# Mutating an antibody Fv against an ACB domain-containing protein

The target is an ACB domain-containing protein from Dermanyssoidea, or possibly one domain of it: MSDFEKVRELDTPVRETETHSDRPVQTKCAAEVKDLKTRPSDDELLQLYGLYKQATVGDVTSEAPGILDLKGKAKYNSWTSRKGLSQDAAKKEYCELVKQLKDKYN

The starting binder is an antibody Fv: VH: EVHLVESGGGLVQPGRSLRLSCAASGFTFSDSYMHWVRQAPGKGLEWVSDINSSSSLIGYADSVKGRFTVSRDNAKNSLYLQMNSLRGEDTAIYYCAKDHSRTSIKHRYALDVWGQGTTVTVSS VL: DIQMTQSPILLSASVGDRVTITCRASQSAPSYLNWYQQRTNGSPRLLIYADKYLQSGVPSRFSGSGSGTDFTLTINSLQPDDEADYYCQQSDLLPDMTFGAGTRLEIK

Structure prediction before any mutation:
Amino acid sequence: MSDFEKVRELDTPVRETETHSDRPVQTKCAAEVKDLKTRPSDDELLQLYGLYKQATVGDVTSEAPGILDLKGKAKYNSWTSRKGLSQDAAKKEYCELVKQLKDKYN
Amino acid sequence: EVHLVESGGGLVQPGRSLRLSCAASGFTFSDSYMHWVRQAPGKGLEWVSDINSSSSLIGYADSVKGRFTVSRDNAKNSLYLQMNSLRGEDTAIYYCAKDHSRTSIKHRYALDVWGQGTTVTVSS
Amino acid sequence: DIQMTQSPILLSASVGDRVTITCRASQSAPSYLNWYQQRTNGSPRLLIYADKYLQSGVPSRFSGSGSGTDFTLTINSLQPDDEADYYCQQSDLLPDMTFGAGTRLEIK
Repeated sequence: MSDFEKVRELDTPVRETETHSDRPVQTKCAAEVKDLKTRPSDDELLQLYGLYKQATVGDVTSEAPGILDLKGKAKYNSWTSRKGLSQDAAKKEYCELVKQLKDKYN
Repeated sequence: EVHLVESGGGLVQPGRSLRLSCAASGFTFSDSYMHWVRQAPGKGLEWVSDINSSSSLIGYADSVKGRFTVSRDNAKNSLYLQMNSLRGEDTAIYYCAKDHSRTSIKHRYALDVWGQGTTVTVSS
Repeated sequence: DIQMTQSPILLSASVGDRVTITCRASQSAPSYLNWYQQRTNGSPRLLIYADKYLQSGVPSRFSGSGSGTDFTLTINSLQPDDEADYYCQQSDLLPDMTFGAGTRLEIK
């Protein structure tokens, strides 16, 4: 199920009907991340980030950030660690991680 | 009562350095993400830098990257901003701001406490 | 690289009015949107967090709504003390902070 890229049903006012391009991409797991009772640890957030980028963009193609950009490096390393994972597989892993975090924090 | 108090602002010439401090009280500083946000005269808010509780994740706005260094001393409940190679465009009020704690439900990623700010003026 | 566009830039209204301020993100992301108030010579104050939740101590006449790319701050029954600048701010799960340019609300 490709729920991930439609992270949340938008509060889009006028037309709530599904469009022709809508796959079943409305995703509960992305909405459920926002509803966690406790902010996940930085490592857990980095894992979510890397899976999110792999799922939405695919393999990293940019250069590594500079040495002093610690947050950028951590994000880049998390995304790079998933190089070669298909976008669909990354979506599945993202949702599985969200489920684990719900069990841990809710 | 939660308080953040910035200090170290002043008038400096371009190319010089300043170090800002922020003293925190009333919460567990060592558990919080901390932020610097600035506001140029008559302008809006601009995020400058953040630092997580362990200093293992540090971010900078592109406009200050390579010139500014954020740090913290959890034993002293203090946040710092070392500003090097100052430019006229760095003229602003600099605010210290607290991110919510990890245990706050629904307060995630909001800047819930702000200091009064310290003014930095970079002028010939 | 998400940009936040606020409108209007300047809003003039009377006590008792219902006013709305909008904020549009350049792209949809799994992120939260927060609203801040800044009175003249004051520090910013958090009003609304996580799109729609009222910060402790903020009057119930303030409300937030929206999701995805389009968000609205509503002030019902405008009061004199509501004269201020208002900012939206997007925060990511691994926070990258982006502020809107601001909306100045003036009371006639």

The target site includes helical residues such as Lys34, Asp42, Leu45, Leu46, Tyr49, Tyr52, Leu70, Lys71 and Lys75, along with a loop from Leu36 to Pro40. Binder residues are always marked heavy or light, and all others belong to the target. Numbering runs sequentially along each chain and follows no antibody scheme.

Every structure and change in binding described here is computed, not measured. Each variant is built on and compared with the template, the best design so far.

## Heavy L57V + heavy R102Q + light P30K

Heavy Leu57 packs against Asp42, heavy Arg102 hydrogen-bonds to the Arg39 backbone, and light Pro30 rests on Tyr52. What follows when all three change?

Predicted affinity decreases sharply, and the template stays. The variant cannot be placed reliably on the target, so contacts cannot show which mutation is responsible.

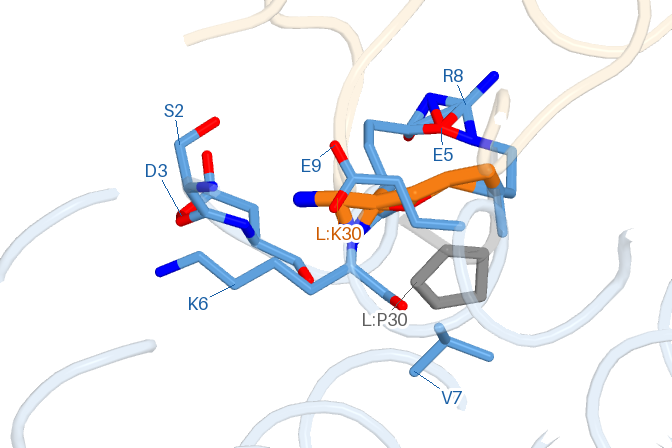
Light P30K near target Glu5, Lys6 and Arg8, with the old side chain gray, the new one orange and target residues blue. Dashes in these pictures mark polar contacts in a single prediction; the text goes by what most predictions agree on, which may be fewer bonds.

## Heavy L57F + heavy R108K

Heavy Leu57 lies on Asp42, while heavy Arg108 hydrogen-bonds to the backbone of Lys34 and Leu36. How do an aromatic ring and a different positive side chain fare?

The variant ranks far worse and is dropped. Its binding position is uncertain, leaving no contacts to explain the loss.

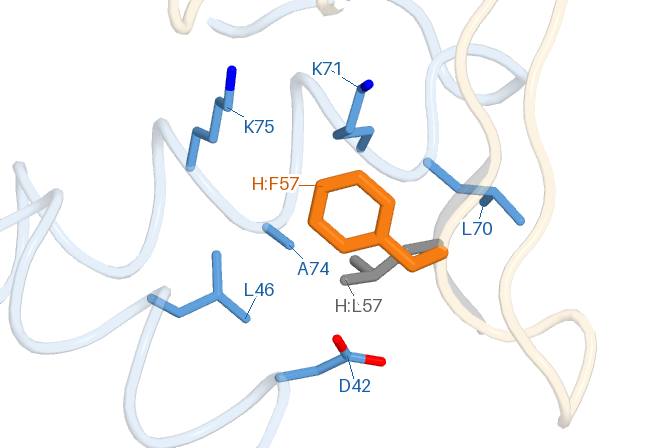
Heavy L57F, overlaid on the template's pose, near Asp42, Leu46 and Lys71.

## Heavy R102F + light L94E + light D96Q

Heavy Arg102 holds Arg39, light Leu94 packs against Leu45, Leu46 and Lys75, and light Asp96 forms salt bridges with Lys71 and Lys75. What does replacing them do?

Predicted affinity is lower, so the template is kept. The binder shifts, heavy Phe102 and light Gln96 make no lasting contact, and light Glu94 packs on Tyr49. Putting a charge beside two leucines while removing one beside two lysines probably suits neither patch.

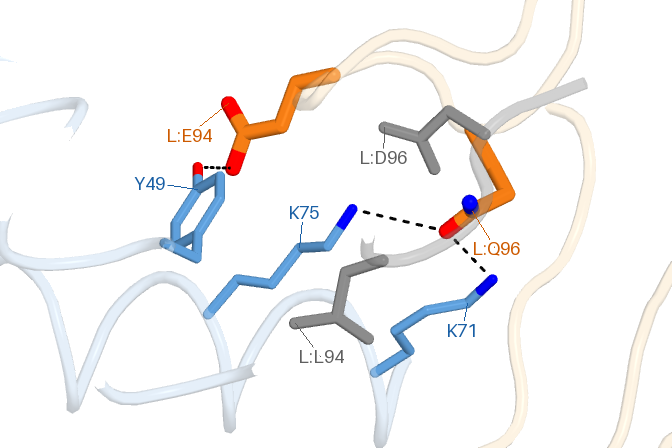
Light L94E + light D96Q near Tyr49, Lys71 and Lys75, with the old binder overlaid on the new pose.

## Heavy D50G + heavy L57F + heavy I58F

In CDR-H2, heavy Asp50 pairs with Lys71 and heavy Leu57 touches Asp42. Heavy Ile58 packs on Leu70 and shares a backbone hydrogen bond with Lys71. How does this rebuilt loop compare?

It ranks far worse and is set aside. No dependable pose emerges, so the lost acid and added bulk are only suspects.

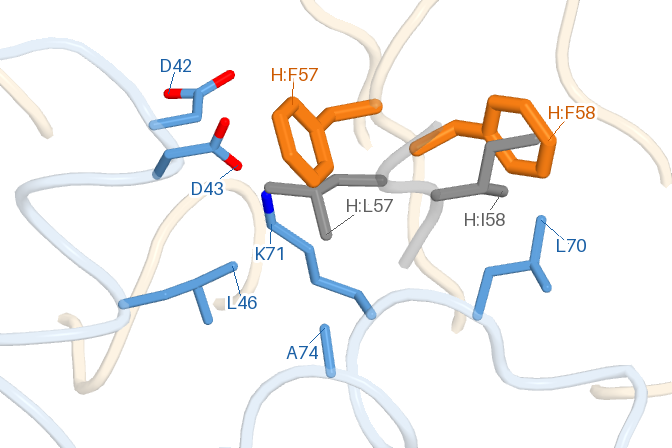
Heavy L57F + heavy I58F near Asp42, Leu70 and Lys71.

## Heavy R108G + heavy Y109F

In CDR-H3, heavy Arg108 reaches the backbone of Lys34 and Leu36, and heavy Tyr109 packs on Arg39. What is the effect of removing one side chain and the other's hydroxyl?

Predicted affinity increases, making this variant the template. Heavy Gly108 has no stable contact, while heavy Phe109 stays on Arg39. The binder shifts, light Asp92 gains a salt bridge with Lys75, and light Leu94 reaches Tyr49. Shedding a large cation near this basic loop may allow a better fit.

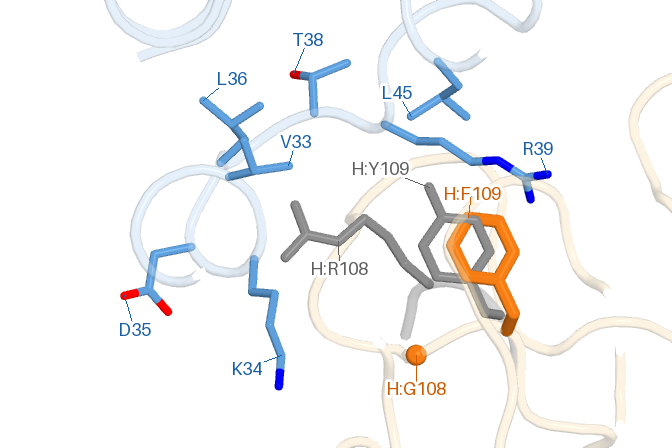
Heavy R108G + heavy Y109F near Lys34, Leu36 and Arg39.

## Heavy G108S + light Y32M

Heavy Gly108 makes no persistent contact, whereas light Tyr32 packs on Lys34 and hydrogen-bonds to its backbone. Which way do serine and methionine move the ranking?

The variant ranks better and becomes the template. Light Met32 keeps the packing without the hydrogen bond, and heavy Ser108 gains a backbone-mediated bond to Arg39, as do heavy His100 and heavy Arg102. Firmer contact with Arg39 may outweigh the losses, which include the bridge from light Asp96 to Lys71.

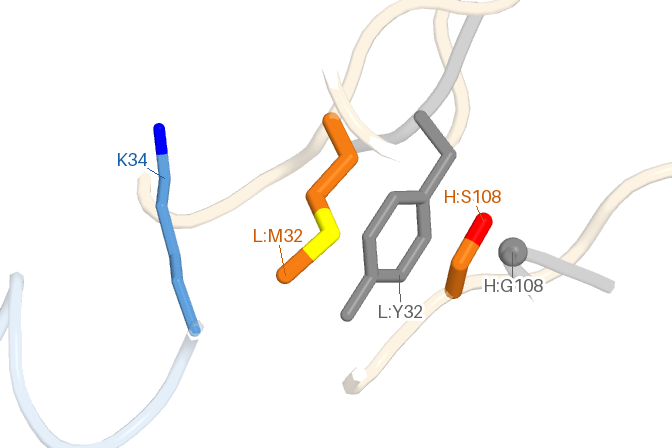
Heavy G108S + light Y32M, with target Lys34.

## Heavy L57Y + light D96E

Heavy Leu57 now touches both Asp42 and Lys71, and light Asp96 pairs with Lys75. What comes of enlarging both?

The pair is predicted to weaken binding greatly, and the template stands. Without a trustworthy pose, the cause is unclear. Every replacement of heavy Leu57 has coincided with this result, though always alongside other mutations.

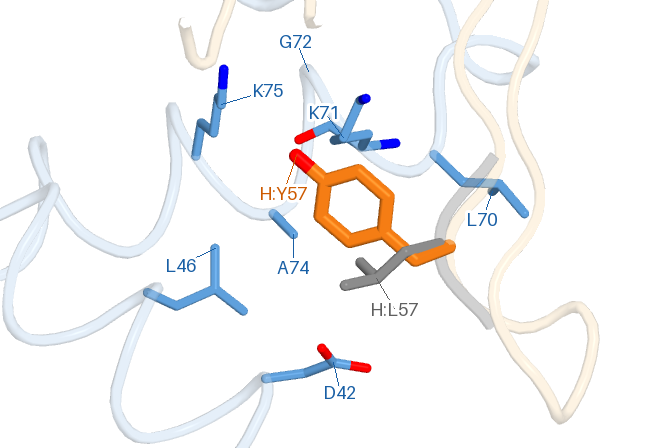
Heavy L57Y, overlaid on the template's pose, near Asp42, Leu46 and Lys71.

## Heavy I58F + heavy D99Q

Heavy Ile58 sits against Leu70 and bonds to the Lys71 backbone, while heavy Asp99 forms a salt bridge with Arg39. How do phenylalanine and a neutral amide compare?

Predicted affinity is much lower, and neither mutation is kept. Heavy Phe58 preserves the packing and backbone bonding, but heavy Gln99 only grazes Arg39. Losing the salt bridge with nothing in its place is a plausible cause.

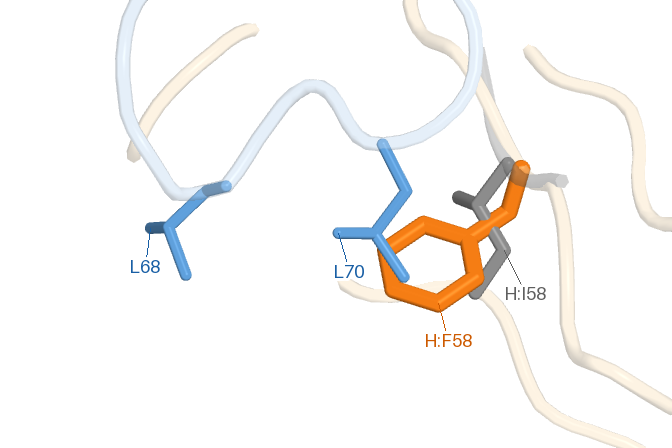
Heavy I58F near Leu68 and Leu70.

## Heavy I58A + heavy D99W + heavy F109Y + light D51S

Heavy Ile58 contacts Leu70 and Lys71, and heavy Phe109 packs on Arg39 and Leu45. Heavy Asp99 and light Asp51 form salt bridges with Arg39 and Lys34, respectively. What is the net effect of these four mutations?

Together they are predicted to strengthen binding, and all enter the template. In a shifted pose, heavy Ala58 retains the isoleucine's contacts, while light Ser51 loses touch with the target. Heavy Trp99 and heavy Tyr109 both pack on Arg39, the tyrosine adding a hydrogen bond. Aromatic rings suit arginine's flat, charged end and may compensate for the lost bridges.

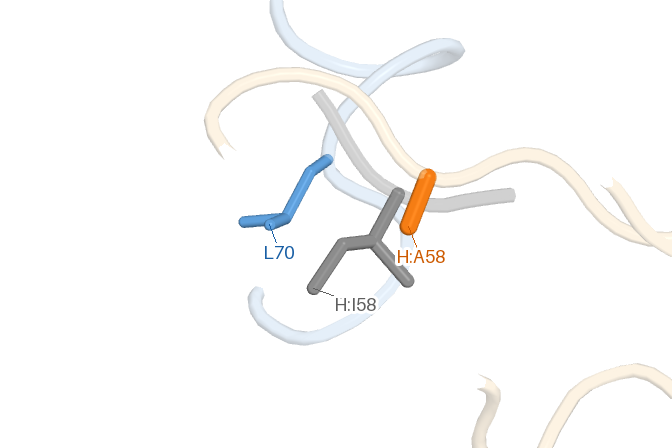
Heavy I58A beside Leu70.

## Light A29G + light M32F + light P95F

Light Ala29 brushes Tyr52, light Met32 packs on Lys34, and light Pro95 hydrogen-bonds to Lys71 through its backbone. What do a glycine and two phenylalanines bring?

Predicted affinity is higher, and the variant takes over as template. Light Gly29 remains peripheral, light Phe32 packs on Lys34, and light Phe95 on Lys71. Light Leu94 now supplies the backbone bond to Lys71, and heavy Tyr33 gains a hydrogen bond to Arg39. The rings probably suit the lysines' long hydrocarbon stems.

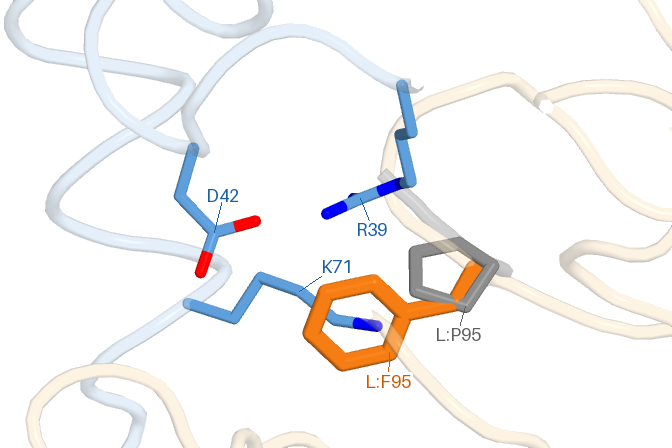
Light P95F near Arg39, Asp42 and Lys71.

## Heavy S56I + heavy Y109E + light F32E

Heavy Ser56 skims Leu70, heavy Tyr109 packs on and hydrogen-bonds to Arg39, and light Phe32 lies against Lys34. How do an isoleucine and two glutamates perform here?

Predicted affinity decreases steeply, leaving the template in place. The pose moves, heavy Ile56 still only skims Leu70, heavy Glu109 scarcely reaches Arg39, and light Glu32 makes no sustained contact. The acids apparently forfeit ring packing without gaining salt bridges.

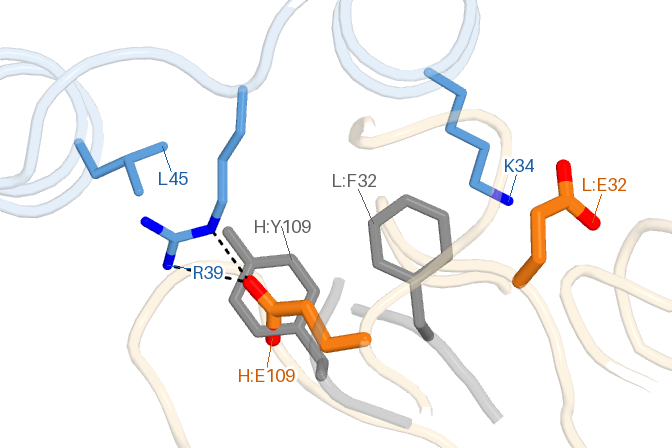
Heavy Y109E + light F32E near Lys34, Arg39 and Leu45.

## Heavy S104T + light S31N + light F32N + light D92G

Heavy Ser104 grazes Lys37. Light Ser31 bonds to Lys34 through its backbone, light Phe32 packs on that lysine, and light Asp92 pairs with Lys75. Where does this variant rank?

It ranks worse and is not carried forward. Heavy Thr104 stays marginal and light Asn31 keeps the backbone bond, but light Asn32 hardly meets Lys34 and light Gly92 loses the salt bridge. These losses likely outweigh new packing by light Phe95 on Tyr49 and Tyr52.

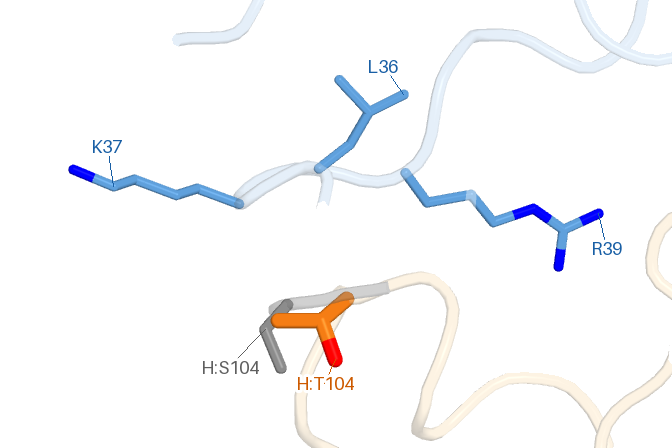
Heavy S104T near Leu36, Lys37 and Arg39.

## Light G29M + light L94H

Light Gly29 just reaches Tyr52, while light Leu94 packs against Leu45, Leu46, Tyr49 and Lys75. What happens with methionine and histidine?

The pair is predicted to be harmful, so the template remains. Light Met29 packs on Tyr52, and light His94 lies on Tyr49 and Tyr52 as the binder shifts. Light Phe95 takes over the two leucines, but light Asp96 loses its bridge to Lys71. Like glutamate, histidine may be too polar for the leucine patch.

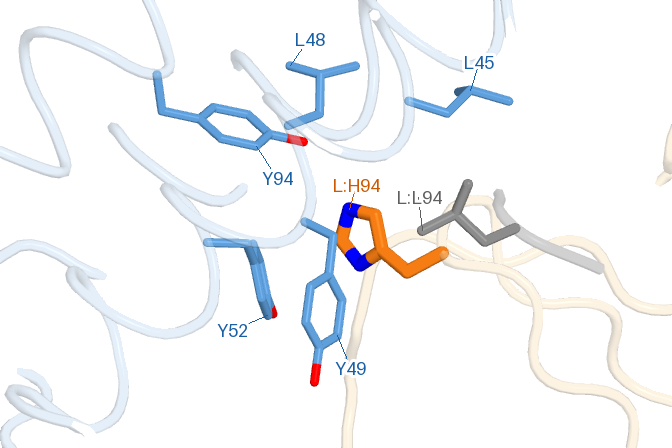
Light L94H near Leu45, Tyr49 and Tyr52, with the old binder overlaid on the new pose.

## Heavy W99D + heavy S108R

Heavy Trp99 packs on Arg39, which heavy Ser108 now touches only lightly. What does restoring both starting residues do?

The variant ranks worse, and both reversions are discarded. Heavy Asp99 regains its salt bridge and heavy Arg108 packs on Arg39 and Leu45. However, the pose shifts, breaking the bond from heavy Tyr109 to Arg39 and the bridge from heavy Lys106 to Asp35. The long arginine may displace its neighbors.

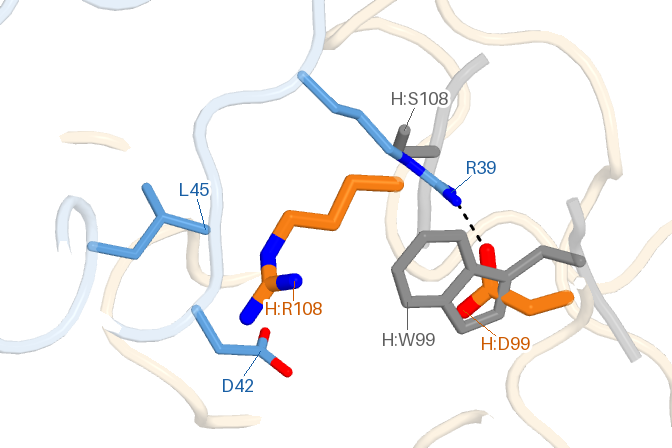
Heavy W99D + heavy S108R near Arg39, Asp42 and Leu45.

## Heavy S108F + light F32T

Heavy Ser108 sits at the edge of Arg39, and light Phe32 packs on Lys34. What results from adding a ring at one position and removing it at the other?

Predicted affinity decreases, and the template is unchanged. Heavy Phe108 packs on Arg39, Pro40 and Leu45, and light Thr32 still touches Lys34. Yet the binder moves, heavy Tyr33 loses its bond to Arg39, and heavy Lys106 releases Asp35. Bulk at heavy 108 may again be disruptive, though the smaller threonine could share the blame.

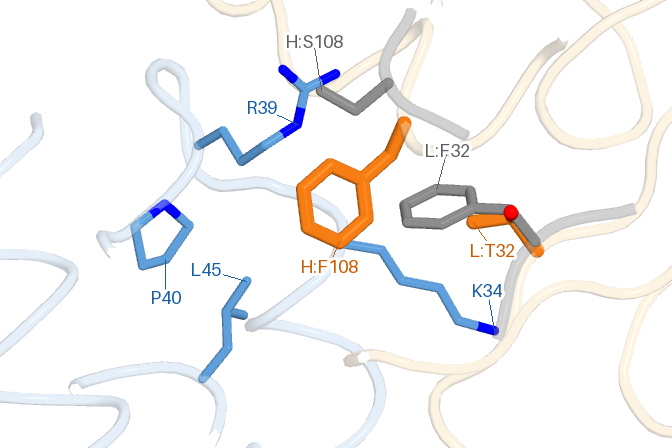
Heavy S108F + light F32T near Lys34, Arg39, Pro40 and Leu45.

## The final design

The best design is the template produced by light A29G + light M32F + light P95F: VH: EVHLVESGGGLVQPGRSLRLSCAASGFTFSDSYMHWVRQAPGKGLEWVSDINSSSSLAGYADSVKGRFTVSRDNAKNSLYLQMNSLRGEDTAIYYCAKWHSRTSIKHSYALDVWGQGTTVTVSS VL: DIQMTQSPILLSASVGDRVTITCRASQSGPSFLNWYQQRTNGSPRLLIYASKYLQSGVPSRFSGSGSGTDFTLTINSLQPDDEADYYCQQSDLLFDMTFGAGTRLEIK

Relative to the start, it carries heavy I58A + D99W + R108S and light A29G + Y32F + D51S + P95F. It ranks far better, and its interface is predicted with confidence.

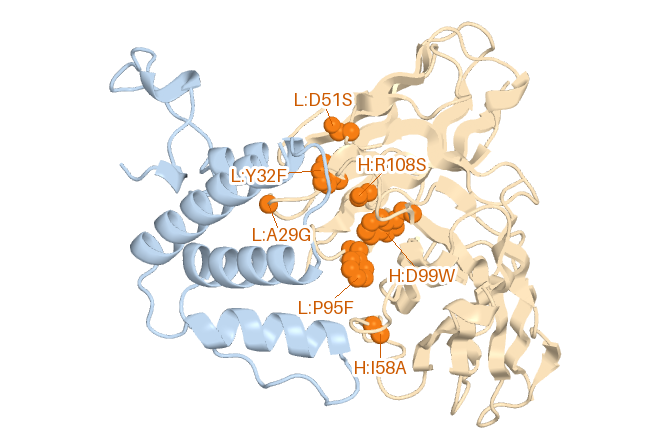
The final complex, with the target pale blue, the binder pale orange and side chains that differ from the start as orange spheres.

## What this target wants from a binder

No mutation was tried alone, so these preferences are inferences. The predictions favor aromatic packing against the target's basic side chains: heavy Tyr33, Trp99 and Tyr109 around Arg39, light Phe32 on Lys34, and light Phe95 on Lys71. They also favor keeping the acids heavy Asp50, light Asp92 and light Asp96 paired with Lys71 and Lys75.

Leucine appears to suit light 94, against Leu45, Leu46 and Tyr49, and heavy 57, against Asp42 and Lys71. Alanine suffices at heavy 58, whose hydrogen bonds use the backbone, and a small residue is favored at heavy 108.

The predictions argue against bulk at heavy 108, rings at heavy 57 or 58, polar residues at light 94, small polar or acidic residues at light 32, and trading heavy Tyr109 for an acid.